# Editing a nanobody against toxin YafO

The target is toxin YafO from a Gammaproteobacteria bacterium.

Target sequence: MIEIFKTELIRKQATPTELEQLEKDFARYKETGIPADCFGRDVLYNHVNSLPSVLSAELKHIHLLPSAHKSVNTTRQFNKTSDNHLVYCNGYYSNEAYLLIAILAPDAHAQSRKNNVMFKLAQIAENFRENN

Starting nanobody, numbered sequentially along the chain: QVQLVESGGGSVQAGGSLRLSCAASGSIDDNYAMAWFRQAPGKGREGVAVISDSSYYADAVKGRFTISQDNAKNTLYLQMNSLKPEDTAMYYCAAAEPFMLGLNIFNPDLYDYWGQGTQVTVSS

Computed backbone of the complex, before any changes:
């Protein structure tokens, strides 16, 4: 049974309606493997220059696509990218526990290159994973 | 510790222009997003523009207002052209770490630092 947790930060970063829809879409995606139209690339932060804490926390992100998505769906999910990223992690003890940490927007790629930003997100993920 | 001080407000007739400035002091680094908010009497604070790596505008001011920073990044500007009476408000400079903003960049609760404001009055 998928259980979705949310930080106080992400609750401020989107309206309650947007966050509820995002959580619903995320749960369905993790249960079925079928991404919502708004979900593009879904990968670890695993760059050669990533902080050790980011790597050990297994911090992940989904590229959030514009609402004006089209029926041209020949592109694989990995190739669907954006500059608005949902940052999340899975539990360490439970494969069914997830934490939605933050939405990096605007300029998500620029933000993810900043070590102080990524360190803070990794600390949140590590704390969650130690207990889930 | 960050202090923000606005200046450049005043009275102008509709169709006129004003340029607001915000001087930042203290330990603001390039990890901050800078913003202008405004508050008309009896209303809540509403976002006007945000700048970080890029510039973002509320719909009501697009094409009329321009947010910018100088090269030293210690001064934030708002160039306001084609002013309308509905632009009358107290204008505030604000700062937040960019990762705080998310999809709701004009949520004032996300901004940690605020100036005291500068009044802009636009007469018909």
């Amino acid at each position: 049974m998928i259980e979705i947790f949310k930080t106080e930060l992400i609750r401020k970063q989107a309206t309650p309606t947007e966050l509820e829809q995002l959580e619903k879409d995320f749960a369905r995606y993790k249960e079925t493997g079928i991404p919502a139209d708004c979900f593009g690339r879904d990968v670890l932060y695993n760059h050669v220059n990533s902080l050790p804490s980011v790597l050990s926390a297994e911090l992940k992100h989904i590229h959030l696509l514009p609402s004006a998505h089209k029926s041209v769906n020949t592109t694989r999910q990995f190739n669907k990218t954006s500059d608005n990223h949902l940052v999340y992690c899975n539990g360490y003890y439970s494969n069914e526990a997830y934490l939605l940490i933050a939405i990096l927007a605007p300029d998500a790629h620029a933000q993810s290159r900043k070590n102080n930003v990524m360190f803070k997100l990794a600390q949140i993920a590590e704390n969650f994973r130690e207990n889930n | 510790q960050v202090q923000l001080v606005e200046s450049g407000g005043g009275s102008v007739q509709a169709g006129g222009s004003l340029r607001l400035s915000c001087a930042a002091s203290g330990s603001i680094d390039d990890n901050y997003a800078m913003a202008w908010f405004r508050q008309a009497p009896g209303k809540g604070r509403e976002g006007v523009a945000v700048i970080s790596d890029s510039s973002y505008y509320a719909d009501a001011v697009k094409g009329r207002f321009t947010i910018s920073q100088d090269n030293a990044k210690n001064t934030l500007y708002l160039q306001m052209n084609s002013l309308k009476p509905e632009d009358t408000a107290m204008y505030y400079c604000a700062a937040a770490e960019p990762f705080m903003l998310g999809l709701n960049i004009f949520n004032p609760d996300l901004y940690d630092y605020w100036g005291q404001g500068t009044q802009v009055t636009v007469s018909s």

All structures and binding effects described here are computed, not measured.

## Y56W/E97K/L110V

In the starting nanobody, the initial baseline, Y56 in CDR2 rests on target P106 and hydrogen-bonds to D107. In CDR3, E97 forms a salt bridge with target K120, and L110 lies against target K12.

Together, these edits are predicted to be harmful. W56 and V110 keep their neighbors, but the hydrogen bond from position 56 is lost, and K97 puts a positive charge beside target K120. Repulsion is a plausible cause, though the edits are not tested separately. The baseline stays.

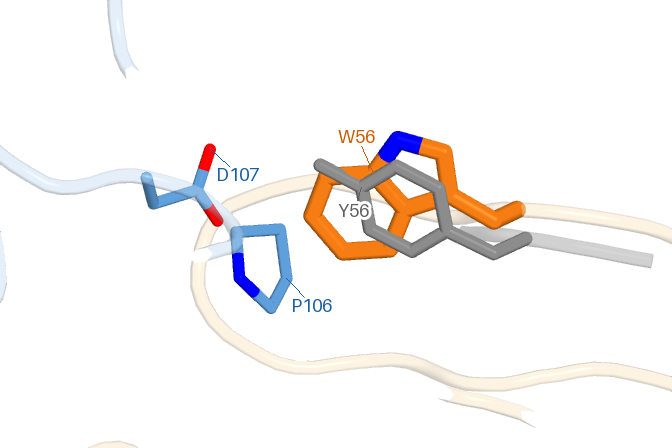
Y56W beside target P106 and D107, with the old side chain in gray, the new one in orange and target residues in blue. Only one of the repeated predictions is pictured each time, with dashes for its possible hydrogen bonds; the text goes by what most predictions agree on, which may be fewer bonds.

## N31W

Binder N31, in CDR1, leans on target K114 and hydrogen-bonds to both K114 and N116.

Tryptophan here is predicted to be neutral and is not adopted. W31 lies against K114 without the hydrogen bonds, so its broad ring may roughly repay the lost polar contacts.

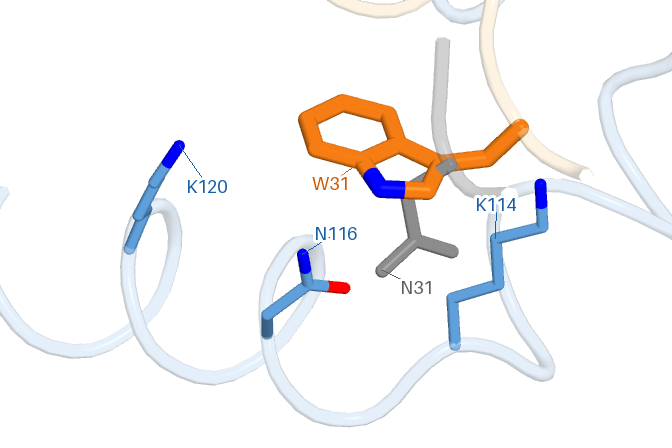
N31W with target K114, N116 and K120.

## D30S

The neighboring CDR1 residue, D30, only grazes target K114. Serine shortens the side chain and removes its charge.

Predicted affinity is about the same, and the baseline stands. S30 is just as peripheral, which suggests that this acid contributes little.

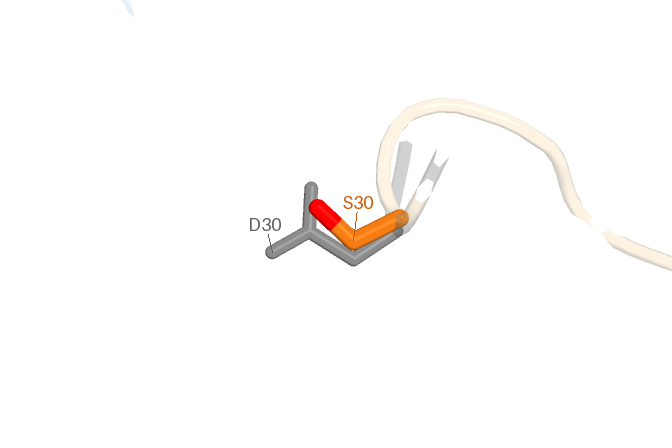
D30S, with no target residue near enough to be drawn.

## E97N/F99Y/N104D

These edits all fall in CDR3. Binder E97 pairs with target K120. F99 nestles among target L9, V117 and K120, with backbone hydrogen bonds to Q13 and Q111, while binder N104 bonds backbone to backbone with Q13.

The combination is predicted to be strongly deleterious and is discarded. It yields no reliable model of the complex, so its contacts are unknown. Losing the salt bridge, bringing a hydroxyl into nonpolar surroundings and adding a charge at 104 could each contribute.

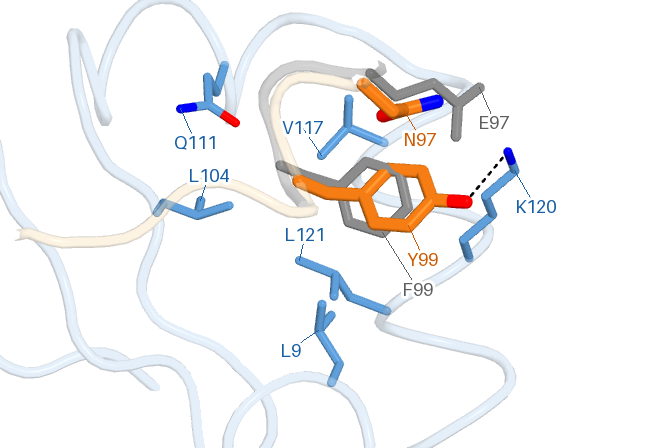
F99Y and E97N with target L9, L104, Q111, V117, K120 and L121.

## F99W

This design changes only binder F99, enlarging the ring that sits against target L9, V117 and K120.

The edit is predicted to be beneficial and joins the baseline. W99 keeps those neighbors and also reaches target L104. Its backbone hydrogen bond to Q13 remains, while the one to Q111 goes. The larger ring probably fills this mostly hydrophobic pocket more completely, shielding more nonpolar surface from water.

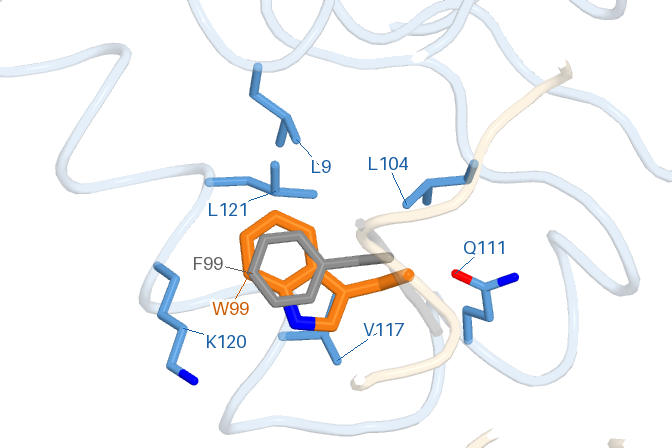
F99W among target L9, L104, Q111, V117, K120 and L121.

## D109N

Binder D109, in CDR3, makes only glancing contact with target K12. Asparagine has nearly the same shape but no charge.

Predicted affinity is lower, so aspartate stays. N109 still skims K12, and binder N104 loses contact with target A14. The local contacts explain little, but opposite charges attract without touching, so the acid may help from a distance.

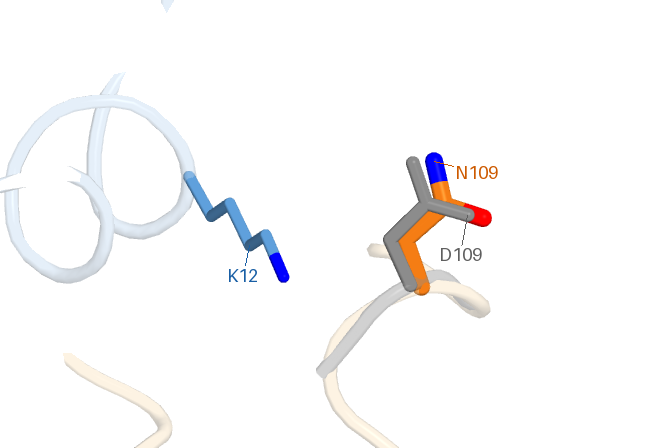
D109N near target K12.

## L101Y

In the baseline, L101 of CDR3 lightly brushes target Q13 and A105. The edit substitutes a longer, aromatic side chain.

Tyrosine is predicted to be very harmful and is dropped. The nanobody can no longer be placed on the target with confidence. Perhaps the rigid ring crowds the interface or distorts the loop: light contact does not guarantee spare room.

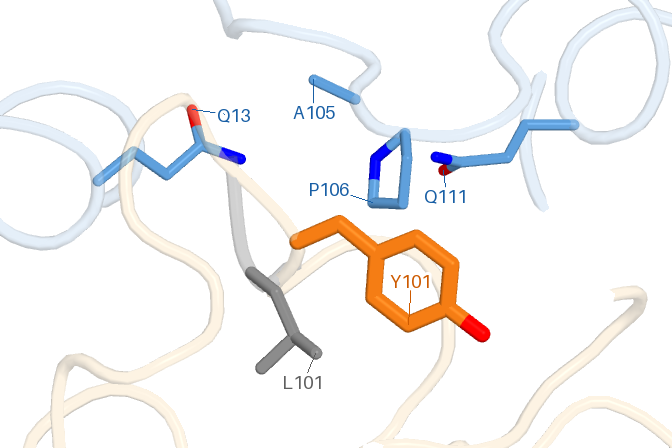
L101Y with target Q13, A105, P106 and Q111.

## N31D/P98A

Binder N31 is only marginally in contact with target K114 in this baseline, and P98, in CDR3, grazes target A105 and Q111.

The pair is predicted to be helpful, and both edits join F99W in the baseline. D31 forms a salt bridge with K114, while A98 remains loosely engaged. Backbone hydrogen bonds from binder W99 to target Q13 and from binder G102 to target A105 disappear. The gain could come from the new charge pair, from freeing the loop of proline's constraint, or from both.

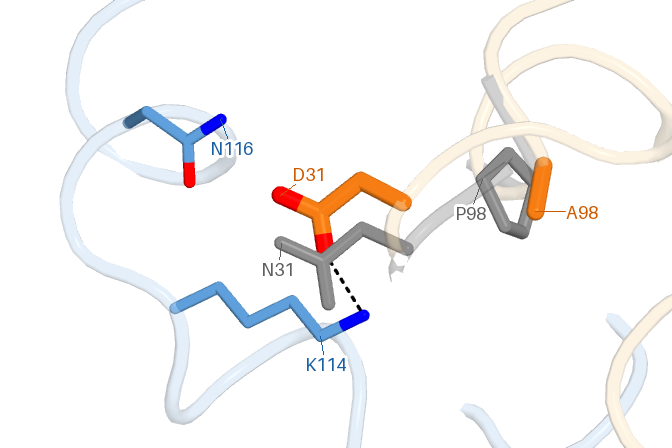
N31D and P98A, shown with target K114 and N116.

## W99F

Binder W99 now contacts target L9, L104, Q111, V117, K120 and L121. This edit restores the original phenylalanine.

The reversal is predicted to be deleterious, so tryptophan is retained. F99 no longer packs against L104, Q111 or L121. Several backbone hydrogen bonds form, including those to Q13 and Q111, yet they apparently cannot make up for a less well filled pocket.

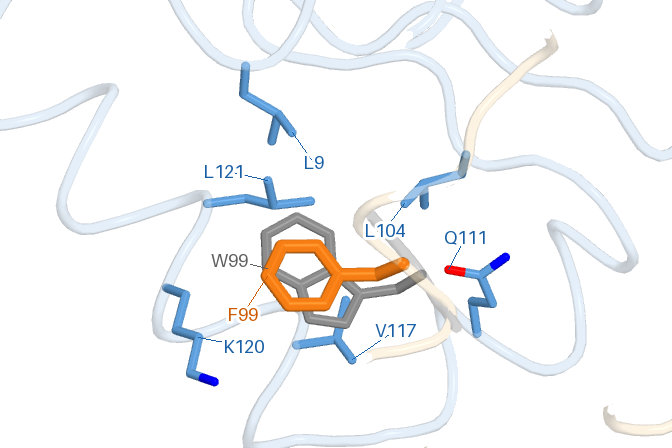
W99F among target L9, L104, Q111, V117, K120 and L121.

## Y56F/W99L/L103I

Binder Y56 rests on target P106, and W99 occupies the pocket. In CDR3, L103 lies against target I103 and shares a backbone hydrogen bond with target Q13.

Predicted affinity is much lower, and none of the edits is kept. F56 still meets P106, but L99 loses packing against target L104, Q111 and K120, and the new isoleucine only skims the surface. The salt bridge from binder D31 disappears, as do the backbone bonds from binder positions 100, 103 and 104 to Q13, although new hydrogen bonds form elsewhere. A smaller anchor and a side chain branched close to the backbone may together unseat the loop.

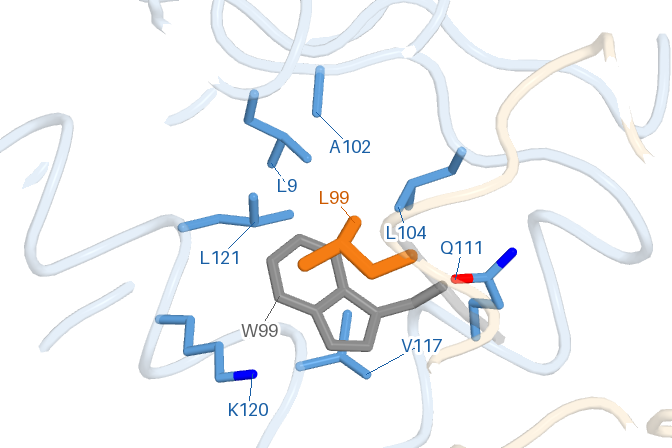
W99L with target L9, A102, L104, Q111, V117, K120 and L121.

## A98Q

Binder A98 sits at the fringe of target A105 and Q111. Glutamine adds length and a polar tip.

The edit is predicted to be harmless but brings no gain, so alanine stays. Q98 brushes target P106, D107 and Q111, while binder W99 trades its packing on Q111 for a backbone bond to Q13. Neither side chain at 98 engages firmly, which probably explains the tolerance.

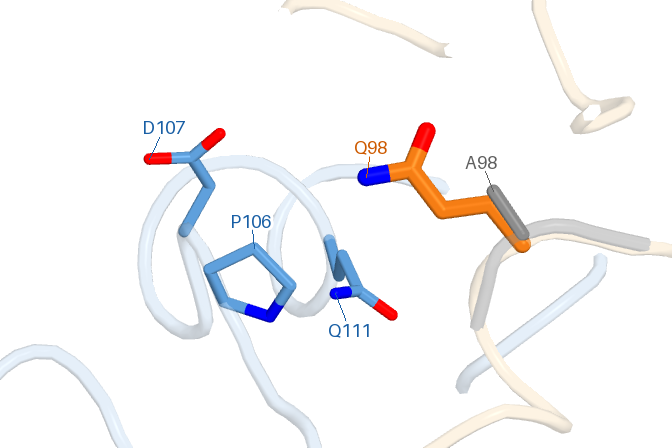
A98Q near target P106, D107 and Q111.

## D53S/A96L/M100K

Binder D53, in CDR2, holds its negative charge close to that of target D107. In CDR3, A96 has no consistent target contact, and M100 touches target L9 while making a backbone hydrogen bond to Q13.

This design is predicted to be beneficial and becomes the baseline. S53 hydrogen-bonds to D107, L96 stays off the target, and K100 preserves methionine's contacts. Binder G102 regains its backbone bond with target A105, and binder L101 and L110 settle against target P106 and Q13, respectively. Turning a repulsion into a hydrogen bond is an appealing explanation, but no edit is isolated here.

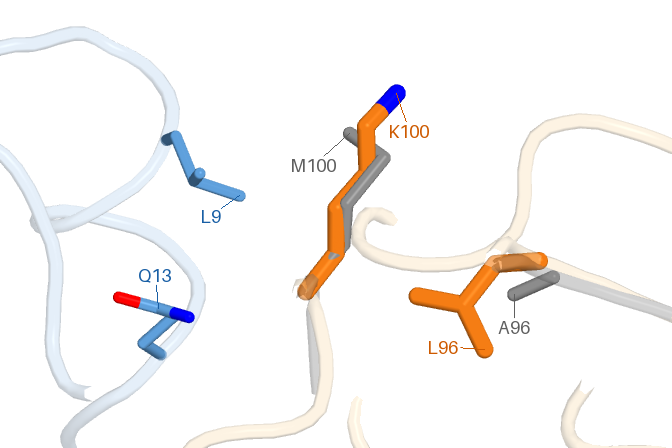
M100K and A96L, shown with target L9 and Q13.

## W99Y/L103F/D109E

Binder W99 fills the pocket, L103 contacts target I103 and the backbone of Q13, and D109 lies at the edge of target K12.

The net effect is predicted to be neutral, leaving the baseline unchanged. Y99 loses target L9 and L121, whereas F103 keeps leucine's contacts and adds target L64, N84 and A105. E109 preserves the charge near K12. Extra packing at binder position 103 may offset the loss at 99, so the individual edits need not be neutral.

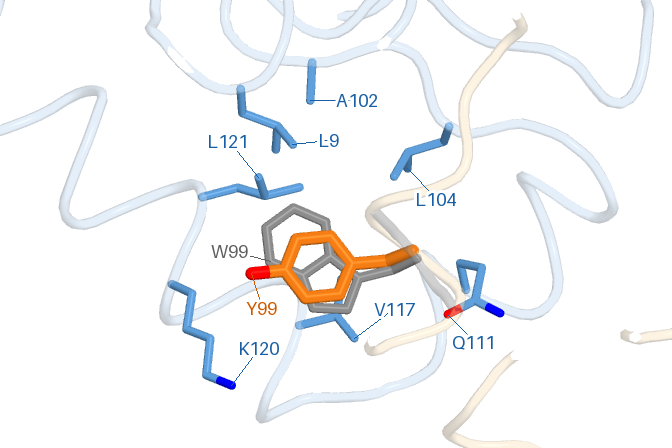
W99Y with target L9, A102, L104, Q111, V117, K120 and L121.

## Y56R/G102A

Binder Y56 now only grazes target P106. G102, in CDR3, bonds backbone to backbone with target A105.

These edits are predicted to be harmful and are set aside. R56 remains peripheral. The new alanine presses against target Q13 and I103 but loses the bond to A105, and binder L101 comes off P106. Even a methyl group may hold the backbones apart, although arginine could share the blame.

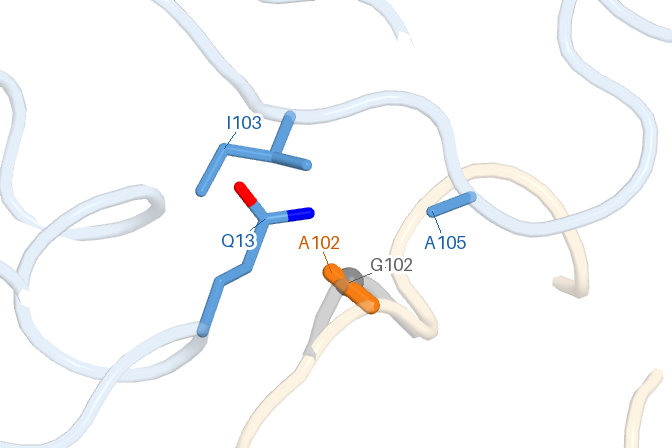
G102A beside target Q13, I103 and A105.

## G102Q

Here binder G102, the backbone partner of target A105, is changed alone to a much longer residue.

Predicted affinity is far lower, and glycine stays. No dependable bound arrangement emerges. As with alanine, the likely difficulty is that the loop passes too close to the target to fit a side chain, or needs a bend that glycine adopts most easily.

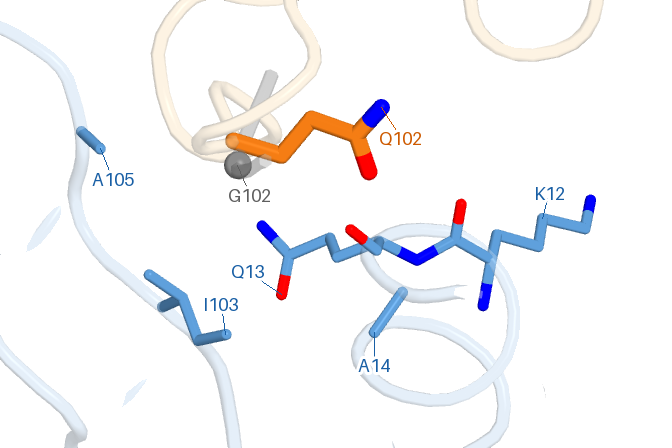
G102Q with target K12, Q13, A14, I103 and A105.

## D31Y/W99I/K100V

Binder D31 pairs with target K114, W99 sits in the pocket, and K100 contacts target L9 and Q13.

The set is predicted to be severely deleterious and is not carried forward. The modelled complex is too uncertain to show contacts. Plausible costs include the lost salt bridge, an underfilled pocket, and adjacent β-branched residues that restrict the loop's shape.

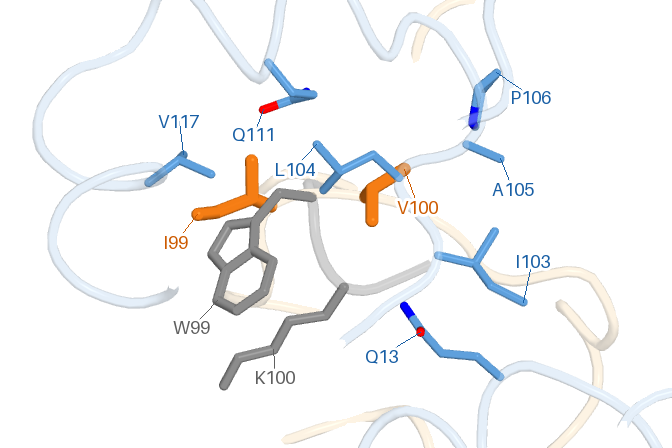
W99I and K100V laid onto the baseline's pose, with target Q13, I103, L104, A105, P106, Q111 and V117.

## D31N/S55T

This design returns binder D31, the salt-bridge partner of target K114, to asparagine. It also adds a methyl group to S55, a CDR2 residue with no lasting target contact.

The pair is predicted to be neutral, and the baseline holds. N31 hydrogen-bonds to K114, and T55 stays clear of the target. A hydrogen bond appears to serve about as well as the salt bridge here, which cautions against crediting the N31D/P98A gain to charge alone.

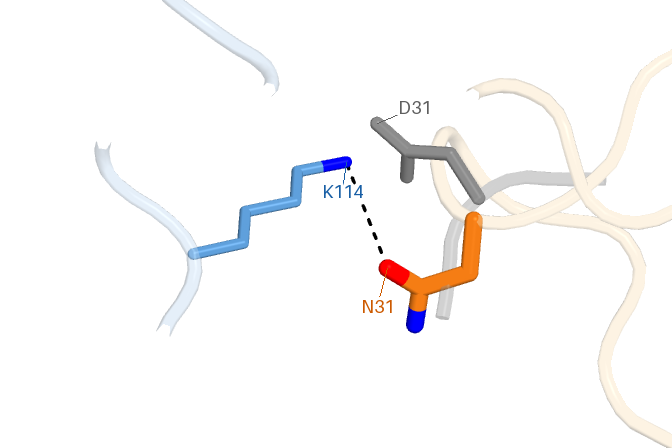
D31N beside target K114.

## The resulting design: N31D/D53S/A96L/P98A/F99W/M100K

The best design combines F99W, N31D/P98A and D53S/A96L/M100K. Its predicted affinity is much higher than that of the starting nanobody, and its interface is modelled with confidence.

Its sequence: QVQLVESGGGSVQAGGSLRLSCAASGSIDDDYAMAWFRQAPGKGREGVAVISSSSYYADAVKGRFTISQDNAKNTLYLQMNSLKPEDTAMYYCAALEAWKLGLNIFNPDLYDYWGQGTQVTVSS

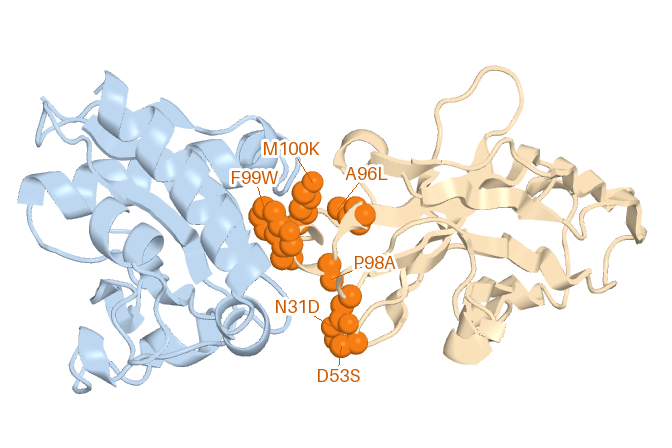
The whole complex, with the target in pale blue, the binder in pale orange and side chains that differ from the start as orange spheres.

## What YafO wants from a binder

The predictions favor an interface carried by CDR3, with a large aromatic side chain at binder position 99 filling the pocket lined by target L9, L104, Q111, V117, K120 and L121. This is the best-supported preference, since tryptophan outperforms phenylalanine in single edits in both directions. Beside that anchor, binder residues 100, 103 and 104 make backbone hydrogen bonds with target Q13, and glycine at 102 pairs with target A105. Binder position 103 suits leucine, and possibly phenylalanine.

Around this core, the favored designs match the target's lysines with acidic or polar partners: glutamate at binder position 97 for K120, an acid at 109 near K12, and aspartate or asparagine at 31 for K114. Opposite target D107, they carry an uncharged hydrogen-bonding residue, serine at 53. The evidence for 53 and 97 comes only from combined edits. Binder positions 30, 55 and 98 tolerate the substitutions tried.

The predictions argue against adding a side chain at binder position 102, placing tyrosine at 101 or neutralizing 109. Less directly, they also discourage smaller aliphatic residues at 99 and like charges facing target K120 or D107.